# Substitutions in an antibody Fv directed at biotin carboxyl carrier protein

A single phenylalanine, set among aspartates and glutamates, is the only aromatic residue in this site on the biotin carboxyl carrier protein of acetyl-CoA carboxylase from Alphaproteobacteria. Every structure and binding outcome described here comes from computation rather than experiment.

Target sequence: MADTPPIDEAAIRTIAALLHETDLSEIEIVHGETKLRVARHVSPTPVTVAPPPVASAAPATAAPTGPAKAPEGAVLSPMVGTAYRAPEPGSRPFVDVGETVRVGQVVMIVEAMKTMNQIIAERAGTVTDIFVEDGQPVEYGEPLLAIA

Starting Fv: VH: QVQLTESGPGLVAPSQSLSITCTVSGFSLTDYAVHWVRQPPGKGLEWLVVIFGNGLTEYNSALKSRLSISKDNSKSQVFLKMNSLQTDDTAMYYCARLTEGYYWGQGTTLTVSS VL: DIELTQSPATLSVTPGDSVSLSCRASQSIYRILHWYQQKSHESPRLLIKYATRLVSGIPSRFSGSGSGTDFTLSINSVETEDFGMYFCQQSYGKPWTFGGGTKLEIK

This is the structural model for those sequences.
């Protein structure tokens, strides 16, 4: 009967030193089914073992003056993540351009932090545009599709 | 095999109306939107209008007062009408399906001249 | 309307040169920009979708980069069949708009 799982104290001490040195609030390492999280008292920030390629915000060079306008009827990403048009690779997309959707219908997934977040149509109507490709990185507030 | 083919009058006098037909094959008009795009000679492309499978339409607001689009799903035909033609409406007119593959017709030339 | 400004208007090169074509949007359009090639007397041909995604059947010497307002189409080692017009197009907002084009011509 194992009373206590082995603890890698050297790894914990190394991670704690890195937290202090880097001014990060949290480091989490996932190794197989073992998860090691070391945090300071700050809002937790994810530590990715194999980080999704979070699209670095490409520097906006000399953007024209003026507020950006969201497309009419856009369904926006609620978070930074990876957009998927289907529940699994190779399967049919949730919706295509020209399809009619109902309130509450799942229209896309945004994966963030190993969590699959379902994107729900909050209005009924016709999908007039799909703004992202399957597996595409997306930003908070980035349009995913439009419903008219 | 997906194909789109435009047909139109070729030459039209100013102030008259344009009527162009897009005949499609290889897909159903109830399943896919069809777009119209024009290109004046030696110039860039201008998006005009879309008609969706269910009949919903969206127009380029700059031209909306002169444009109408309709279709006959059973004949696989999309119809573009433009009123009050002027010489600057001279262009190549394309219909296109711009989803699940990207298919353009060969275009039909409209010349607006006396 | 979202304006797309392409530069240069004309690019004269020798086959084998590598080139970059620029497209700038009047507001952020994220990655919702597409690149077309159009040769004389032909319909447009899609090369790149969503700024960076190479369309199936397009040679790998073509690539796209950028997001937000600034976008680039790159051609590594231009071949003789590459001469023609290149347009960027946005599908972020209606009306969809196209850039004025860059003519790629033999020096």
């Amino acid at each position: 009967m194992a009373d206590t799982p082995p603890i890698d104290e050297a790894a914990i001490r190394t991670i704690a030193a890195l937290l202090h040195e880097t001014d990060l609030s949290e480091i989490e390492i996932v190794h197989g089914e073992t998860k090691l999280r070391v945090a300071r008292h700050v809002s937790p920030t994810p530590v990715t073992v194999a980080p999704p390629p979070v699209a670095s915000a490409a520097p906006a060079t000399a953007a024209p003056t003026g507020p950006a306008k969201a497309p009419e009827g856009a369904v926006l990403s609620p978070m930074v993540g990876t957009a998927y048009r289907a529940p699994e690779p190779g399967s049919r997309p949730f919706v295509d351009v020209g399809e009619t959707v109902r309130v509450g219908q799942v229209v896309m997934i945004v994966e963030a932090m190993k969590t699959m977040n379902q994107i729900i149509a909050e209005r009924a109507g016709t999908v007039t545009d799909i703004f992202v490709e399957d597996g595409q990185p997306v930003e908070y507030g980035e349009p995913l599709l439009a419903i008219a | 095999q997906v194909q789109l083919t435009e047909s139109g009058p070729g030459l039209v006098a100013p102030s008259q109306s344009l009527s162009i037909t897009c005949t499609v094959s290889g897909f159903s008009l109830t399943d896919y939107a069809v777009h119209w795009v024009r290109q004046p000679p030696g110039k860039g492309l201008e998006w005009l209008v879309v008609i969706f499978g269910n009949g919903l339409t969206e127009y380029n607001s700059a031209l909306k007062s002169r444009l109408s689009i309709s279709k006959d799903n059973s004949k696989s035909q999309v119809f573009l009408k433009m009123n009050s033609l002027q010489t600057d409406d001279t262009a190549m007119y394309y219909c296109a399906r711009l989803t699940e593959g990207y298919y353009w017709g060969q275009g039909t030339t409209l010349t607006v001249s006396s | 309307d979202i304006e797309l400004t392409q530069s240069p208007a004309t690019l004269s090169v020798t086959p084998g040169d590598s080139v970059s074509l620029s497209c700038r949007a009047s507001q952020s359009i994220y990655r919702i920009l597409h690149w077309y090639q159009q040769k004389s007397h032909e319909s447009p041909r899609l090369l790149i979708k969503y700024a960076t995604r190479l369309v199936s059947g397009i040679p790998s010497r073509f690539s796209g980069s950028g997001s937000g307002t600034d976008f680039t189409l790159s051609i590594n080692s231009v071949e003789t069949e590459d001469f023609g017009m290149y347009f960027c197009q946005q599908s972020y907002g209606k009306p969809w708009t196209f850039g004025g084009g860059t003519k790629l011509e033999i020096k």

Numbering is sequential along each chain. Antibody residues carry a VH or VL label, and all others belong to the target.

## Mutant 1

Predicted binding is examined for VH Glu100 to Lys with VL Gly93 to Leu, and the result is a gain over the starting design. In CDR-H3, a like-charge pairing with Asp96 becomes a salt bridge. In CDR-L3, leucine rests against Lys69, Ala70 and Pro71, where glycine has no lasting contact.

Either change could outweigh the loss of the VL Arg53 salt bridge to Glu133 and the VL Tyr92 hydrogen bond to the Lys69 backbone. Both substitutions enter the current lead.

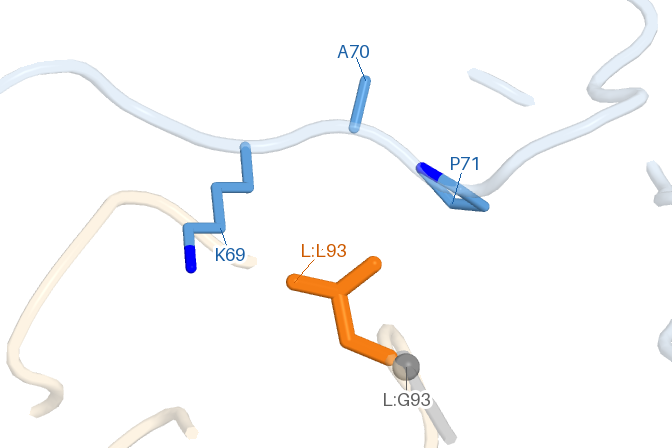
VL Gly93 to Leu beside Lys69, Ala70 and Pro71, with the old residue gray, the new one orange and target residues blue. Throughout, dashed lines are the polar contacts of just the one model drawn; the text follows the consensus of the predictions, so the two can differ.

## Mutant 2

Relative to the current lead, VL Leu93 to Asp is predicted to disfavor complex formation. Aspartate gives up the leucine's packing and only grazes Pro71, while VL Gln27 loses its hydrogen bond to the Lys69 backbone. This target loop appears to suit a nonpolar partner better than a short, charged one. Leucine stays.

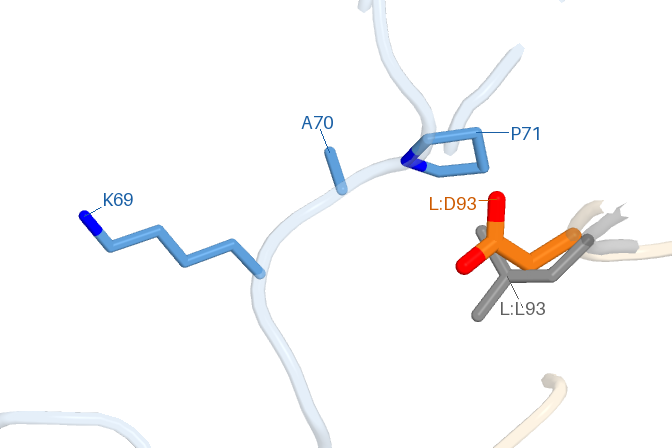
VL Leu93 to Asp beside target Lys69, Ala70 and Pro71.

## Mutant 3

For VH Phe52 to Trp, the computed verdict is a large loss. The bigger CDR-H2 ring still covers Val97 and Thr128 and also reaches Gly98, but VH Glu58 loses contact with Thr128. Crowding is possible, although the contacts do not explain so large a drop. Phenylalanine is retained.

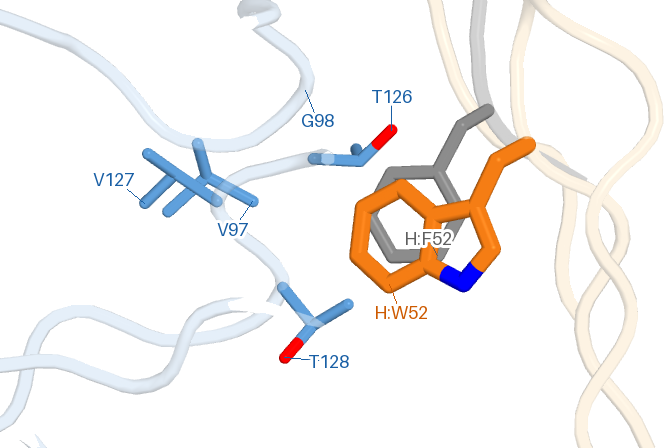
VH Phe52 to Trp near target Val97, Gly98 and Thr128.

## Mutant 4

With VH Phe52 to Tyr, VL Arg53 to Trp and VL Ser91 to Gly in place, predicted binding falls sharply. In the current lead, VL Arg53 of CDR-L2 lies against Glu133 and hydrogen-bonds to the Asp134 backbone, while VL Ser91 of CDR-L3 brushes Asp129 and Phe131. The mutant cannot be placed reliably on the target, so its contacts and the cause of the loss are unknown. It is set aside.

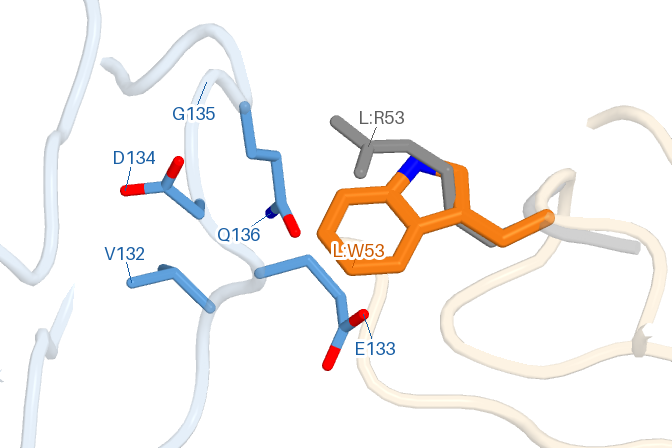
VL Arg53 to Trp, laid onto the earlier design's pose, near target Glu133 and Asp134.

## Mutant 5

Modelling VL Lys49 to Tyr, VL Tyr92 to Gly and VL Leu93 to Ile gives a large loss of binding. The substitutions remove the framework charge that pairs with Glu133 and the CDR-L3 ring that meets Pro71 and Pro143, and they reshape the adjacent side chain. Any of these could matter, but no dependable pose emerges to distinguish them. The current lead stands.

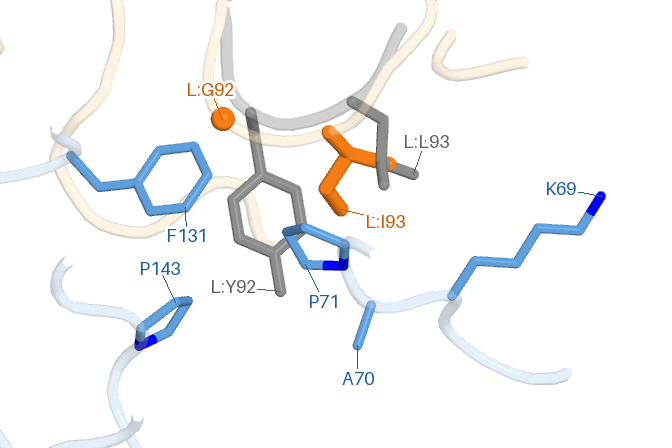
VL Tyr92 to Gly and VL Leu93 to Ile, laid onto the earlier design's pose, near target Lys69, Pro71 and Pro143.

## Mutant 6

Against the current lead, VH Glu58 to Gln is expected to favor complex formation. Both side chains touch Thr128 from CDR-H2, but glutamate also holds a negative charge near Asp129. The similarly sized amide probably keeps the fit while relieving repulsion. This substitution is carried forward.

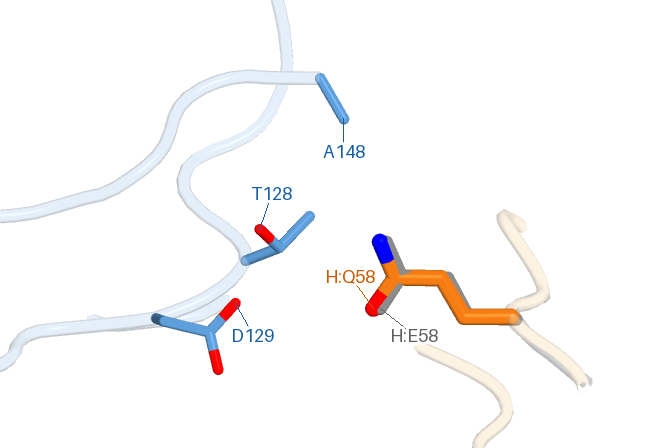
VH Glu58 to Gln beside target Thr128 and Asp129.

## Mutant 7

For VH Phe52 to Tyr, VH Leu56 to Ile and VH Lys100 to Asn, the predicted verdict is a large loss. Tyrosine keeps the ring contacts and adds a hydrogen bond to the Thr128 backbone, and VL Arg31 gains a salt bridge to Glu142. However, isoleucine loosens the CDR-H2 packing against Thr126, and asparagine lets go of Asp96. The new polar contacts apparently cannot compensate, though no single substitution can be blamed. None is kept.

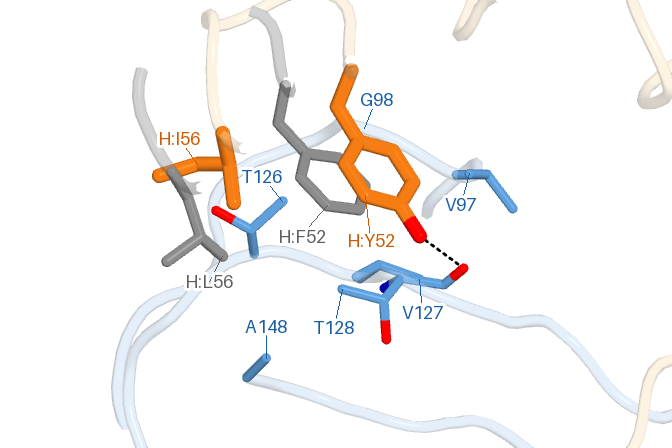
VH Phe52 to Tyr and VH Leu56 to Ile near target Val97, Thr126 and Thr128.

## Mutant 8

With VH Tyr32 to Asn, VH Thr99 to Ser and VL Ile32 to Pro in place, modelled binding rises. Before and after, VH position 32 in CDR-H1 has no stable target contact, VH position 99 in CDR-H3 meets Val97, and VL position 32 in CDR-L1 meets Phe131. VH Lys100 even loses its salt bridge while still touching Asp96. The contacts leave the gain unexplained, and all three substitutions join the current lead.

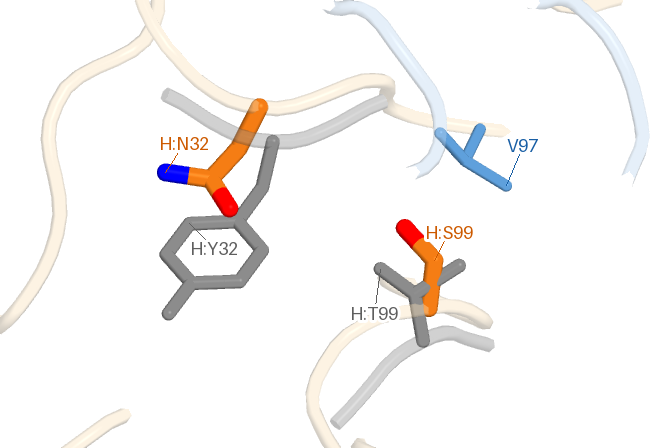
VH Thr99 to Ser and VH Tyr32 to Asn, shown with target Val97.

## Mutant 9

Binding is computed for VH Lys100 to Arg, and the result is parity with the current lead. Arginine restores the salt bridge to Asp96 and hydrogen-bonds to the Val97 backbone. These bonds seem to add little, perhaps because the polar groups must shed water to form them. Lysine remains.

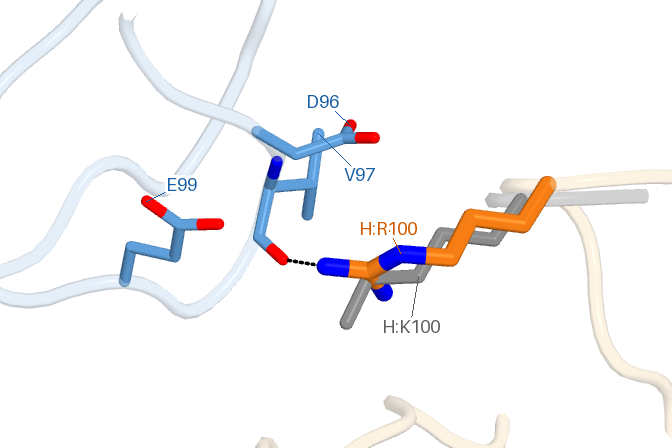
VH Lys100 to Arg beside target Asp96 and Val97.

## Mutant 10

Relative to the current lead, VL Gln27 to Trp with VL Lys49 to His is predicted to disfavor binding. In CDR-L1, glutamine touches Ala68 and hydrogen-bonds to the Lys69 backbone, whereas tryptophan simply leans on Lys69. Histidine replaces the Glu133 salt bridge with a hydrogen bond, and VL Leu93 loses Ala70. Weaker anchoring at either substituted position could be responsible, and the pair is dropped.

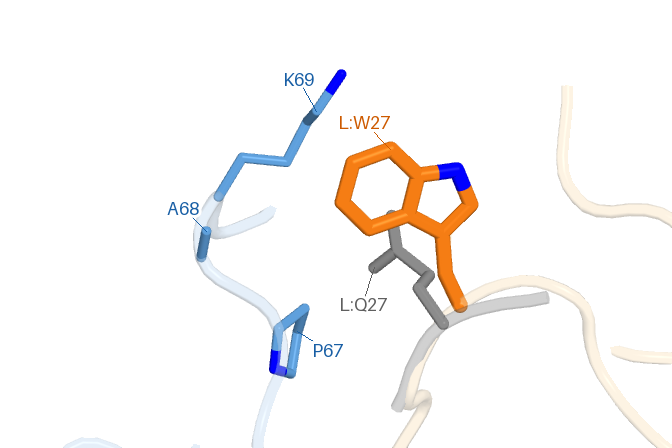
VL Gln27 to Trp beside target Pro67, Ala68 and Lys69.

## Mutant 11

The computed verdict on VL Gln27 to Asp with VL Tyr30 to Val is a loss. Aspartate trades the glutamine's contacts for a salt bridge to Lys69, whose backbone regains a hydrogen bond from VL Tyr92. The CDR-L1 tyrosine spans Glu139, Glu142 and Pro143, but valine reaches only Glu142, and VL Leu93 again loses Ala70. Reduced packing may outweigh the polar gains. The current lead is unchanged.

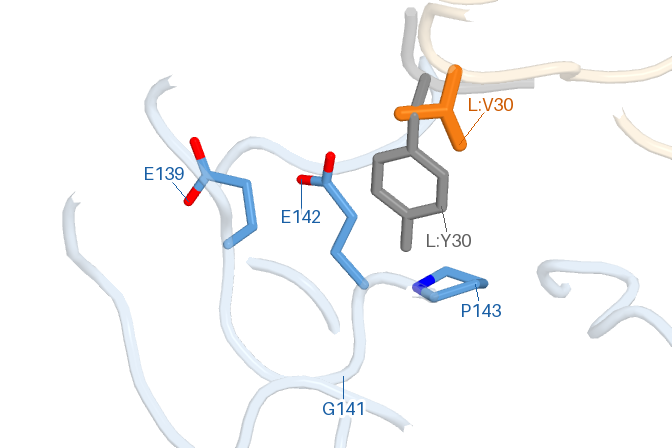
VL Tyr30 to Val near target Glu139, Glu142 and Pro143.

## Mutant 12

With VH Phe52 to His, VL Tyr30 to Phe and VL Lys49 to Asn in place, predicted binding falls steeply. Histidine keeps Thr128 but loses Val97, and the short, neutral asparagine scarcely reaches Glu133. VL Phe30 preserves the tyrosine's contacts, which points toward the other two substitutions without proving their role. The mutant is not adopted.

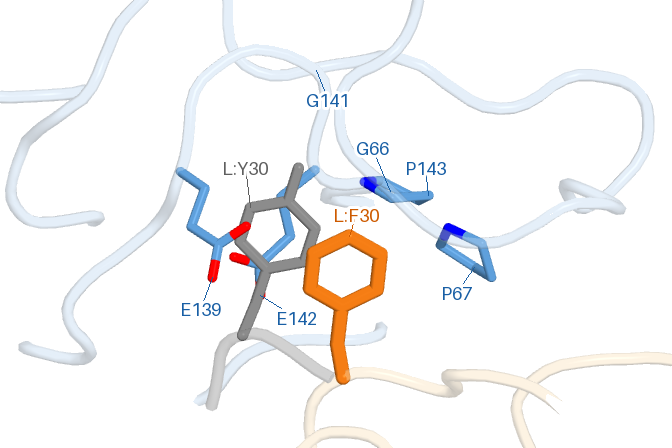
VL Tyr30 to Phe near target Glu139, Glu142 and Pro143.

## Mutant 13

Modelled binding for VH Ser99 to Asn with VL Tyr50 to Lys comes out about equal to that of the current lead. Asparagine keeps Val97 and hydrogen-bonds to Asp96, which loses its contact with VH Lys100. In CDR-L2, lysine reproduces the tyrosine's hydrogen bond to the Ile130 backbone and its packing from Phe131 through Glu133, and adds a salt bridge to Glu133. Gains and losses may cancel, and neither substitution is kept.

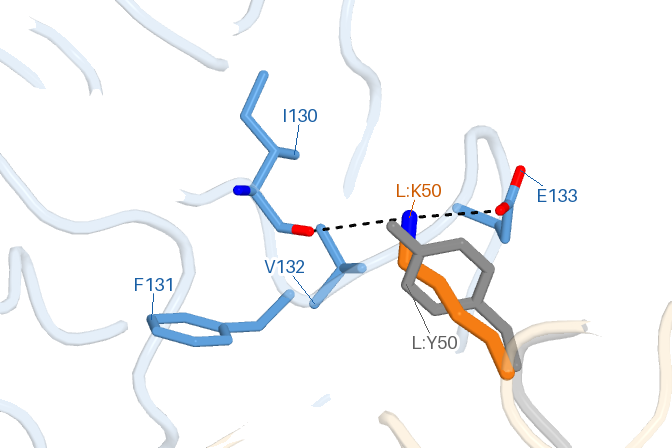
VL Tyr50 to Lys, with the old binder laid onto the new pose, beside target Ile130 through Glu133.

## Mutant 14

VL Tyr50 to Gly with VL Trp96 to Tyr is expected to leave complex formation about the same. Glycine gives up nearly all the contacts of VL Tyr50, while in CDR-L3 a glancing contact with Asp129 becomes a hydrogen bond. Either that bond compensates or VL Tyr50 contributes less than its contacts suggest. The current lead is retained.

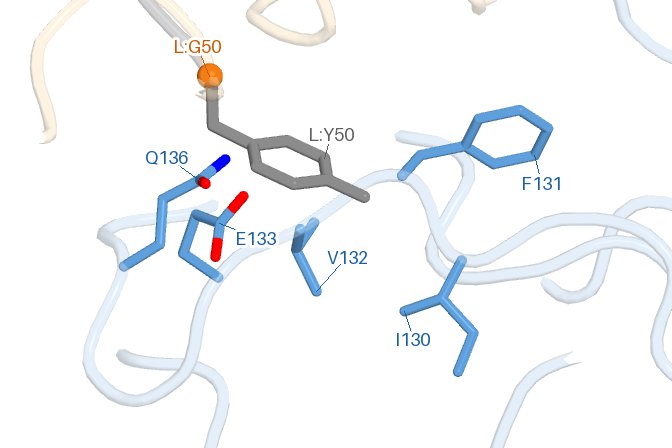
VL Tyr50 to Gly near target Ile130, Phe131 and Glu133.

## Mutant 15

For VH Gln58 to Glu, VH Lys100 to Glu and VL Leu93 to Gly, all returns to starting residues, the predicted verdict is a loss. Negative charges again approach Asp129 and Asp96, the leucine's packing disappears, and VL Gln27 loses its hydrogen bond to Lys69. The pose shifts, and salt bridges link VH Glu100 to Arg85 and VL Arg53 to Glu133, apparently without making up the difference. The result agrees with mutants 1 and 6, and the reversions are discarded.

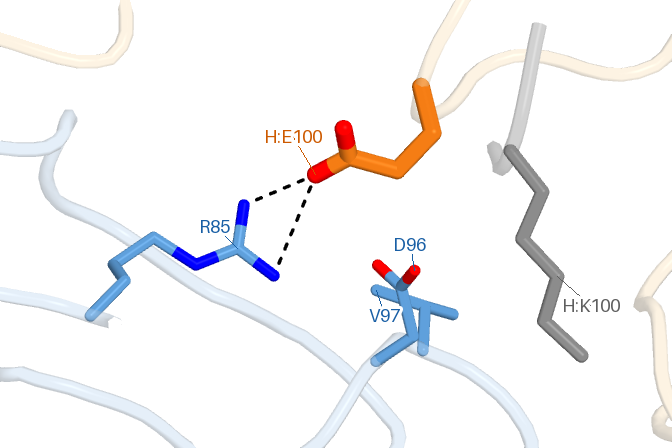
VH Lys100 to Glu near target Arg85, Asp96 and Val97.

## Final design and site preferences

Mutant 8 is the best design overall, with a confidently modelled interface and far better predicted binding than the start. It carries VH Tyr32 to Asn, VH Glu58 to Gln, VH Thr99 to Ser, VH Glu100 to Lys, VL Ile32 to Pro and VL Gly93 to Leu.

Final Fv: VH: QVQLTESGPGLVAPSQSLSITCTVSGFSLTDNAVHWVRQPPGKGLEWLVVIFGNGLTQYNSALKSRLSISKDNSKSQVFLKMNSLQTDDTAMYYCARLSKGYYWGQGTTLTVSS VL: DIELTQSPATLSVTPGDSVSLSCRASQSIYRPLHWYQQKSHESPRLLIKYATRLVSGIPSRFSGSGSGTDFTLSINSVETEDFGMYFCQQSYLKPWTFGGGTKLEIK

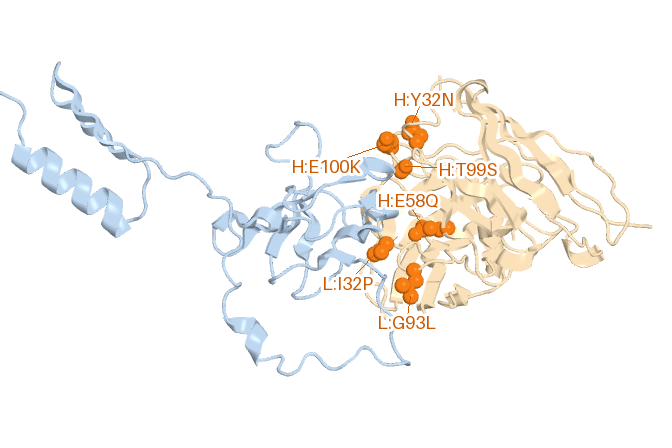
The final complex, with the target pale blue, the binder pale orange and side chains that differ from the start as orange spheres.

The predictions favor neutral or positive side chains opposite this site's acids: glutamine at VH 58 near Asp129, and lysine or arginine at VH 100 near Asp96. The best design also keeps salt bridges from VL Lys49 to Glu133 and from VL Lys94 to Asp129. For packing, the predictions favor leucine at VL 93 against Lys69 through Pro71, and phenylalanine at VH 52 over Val97 and Thr128. VL Gln27, VL Lys49 and the rings at VL 30 and VL 92 appear worth keeping, although they are replaced only in combinations. VL 50 seems more tolerant.

The predictions argue against acids at VH 58, VL 93 and probably VH 100, against a bulkier ring at VH 52, and against giving up close packing for an extra hydrogen bond or salt bridge.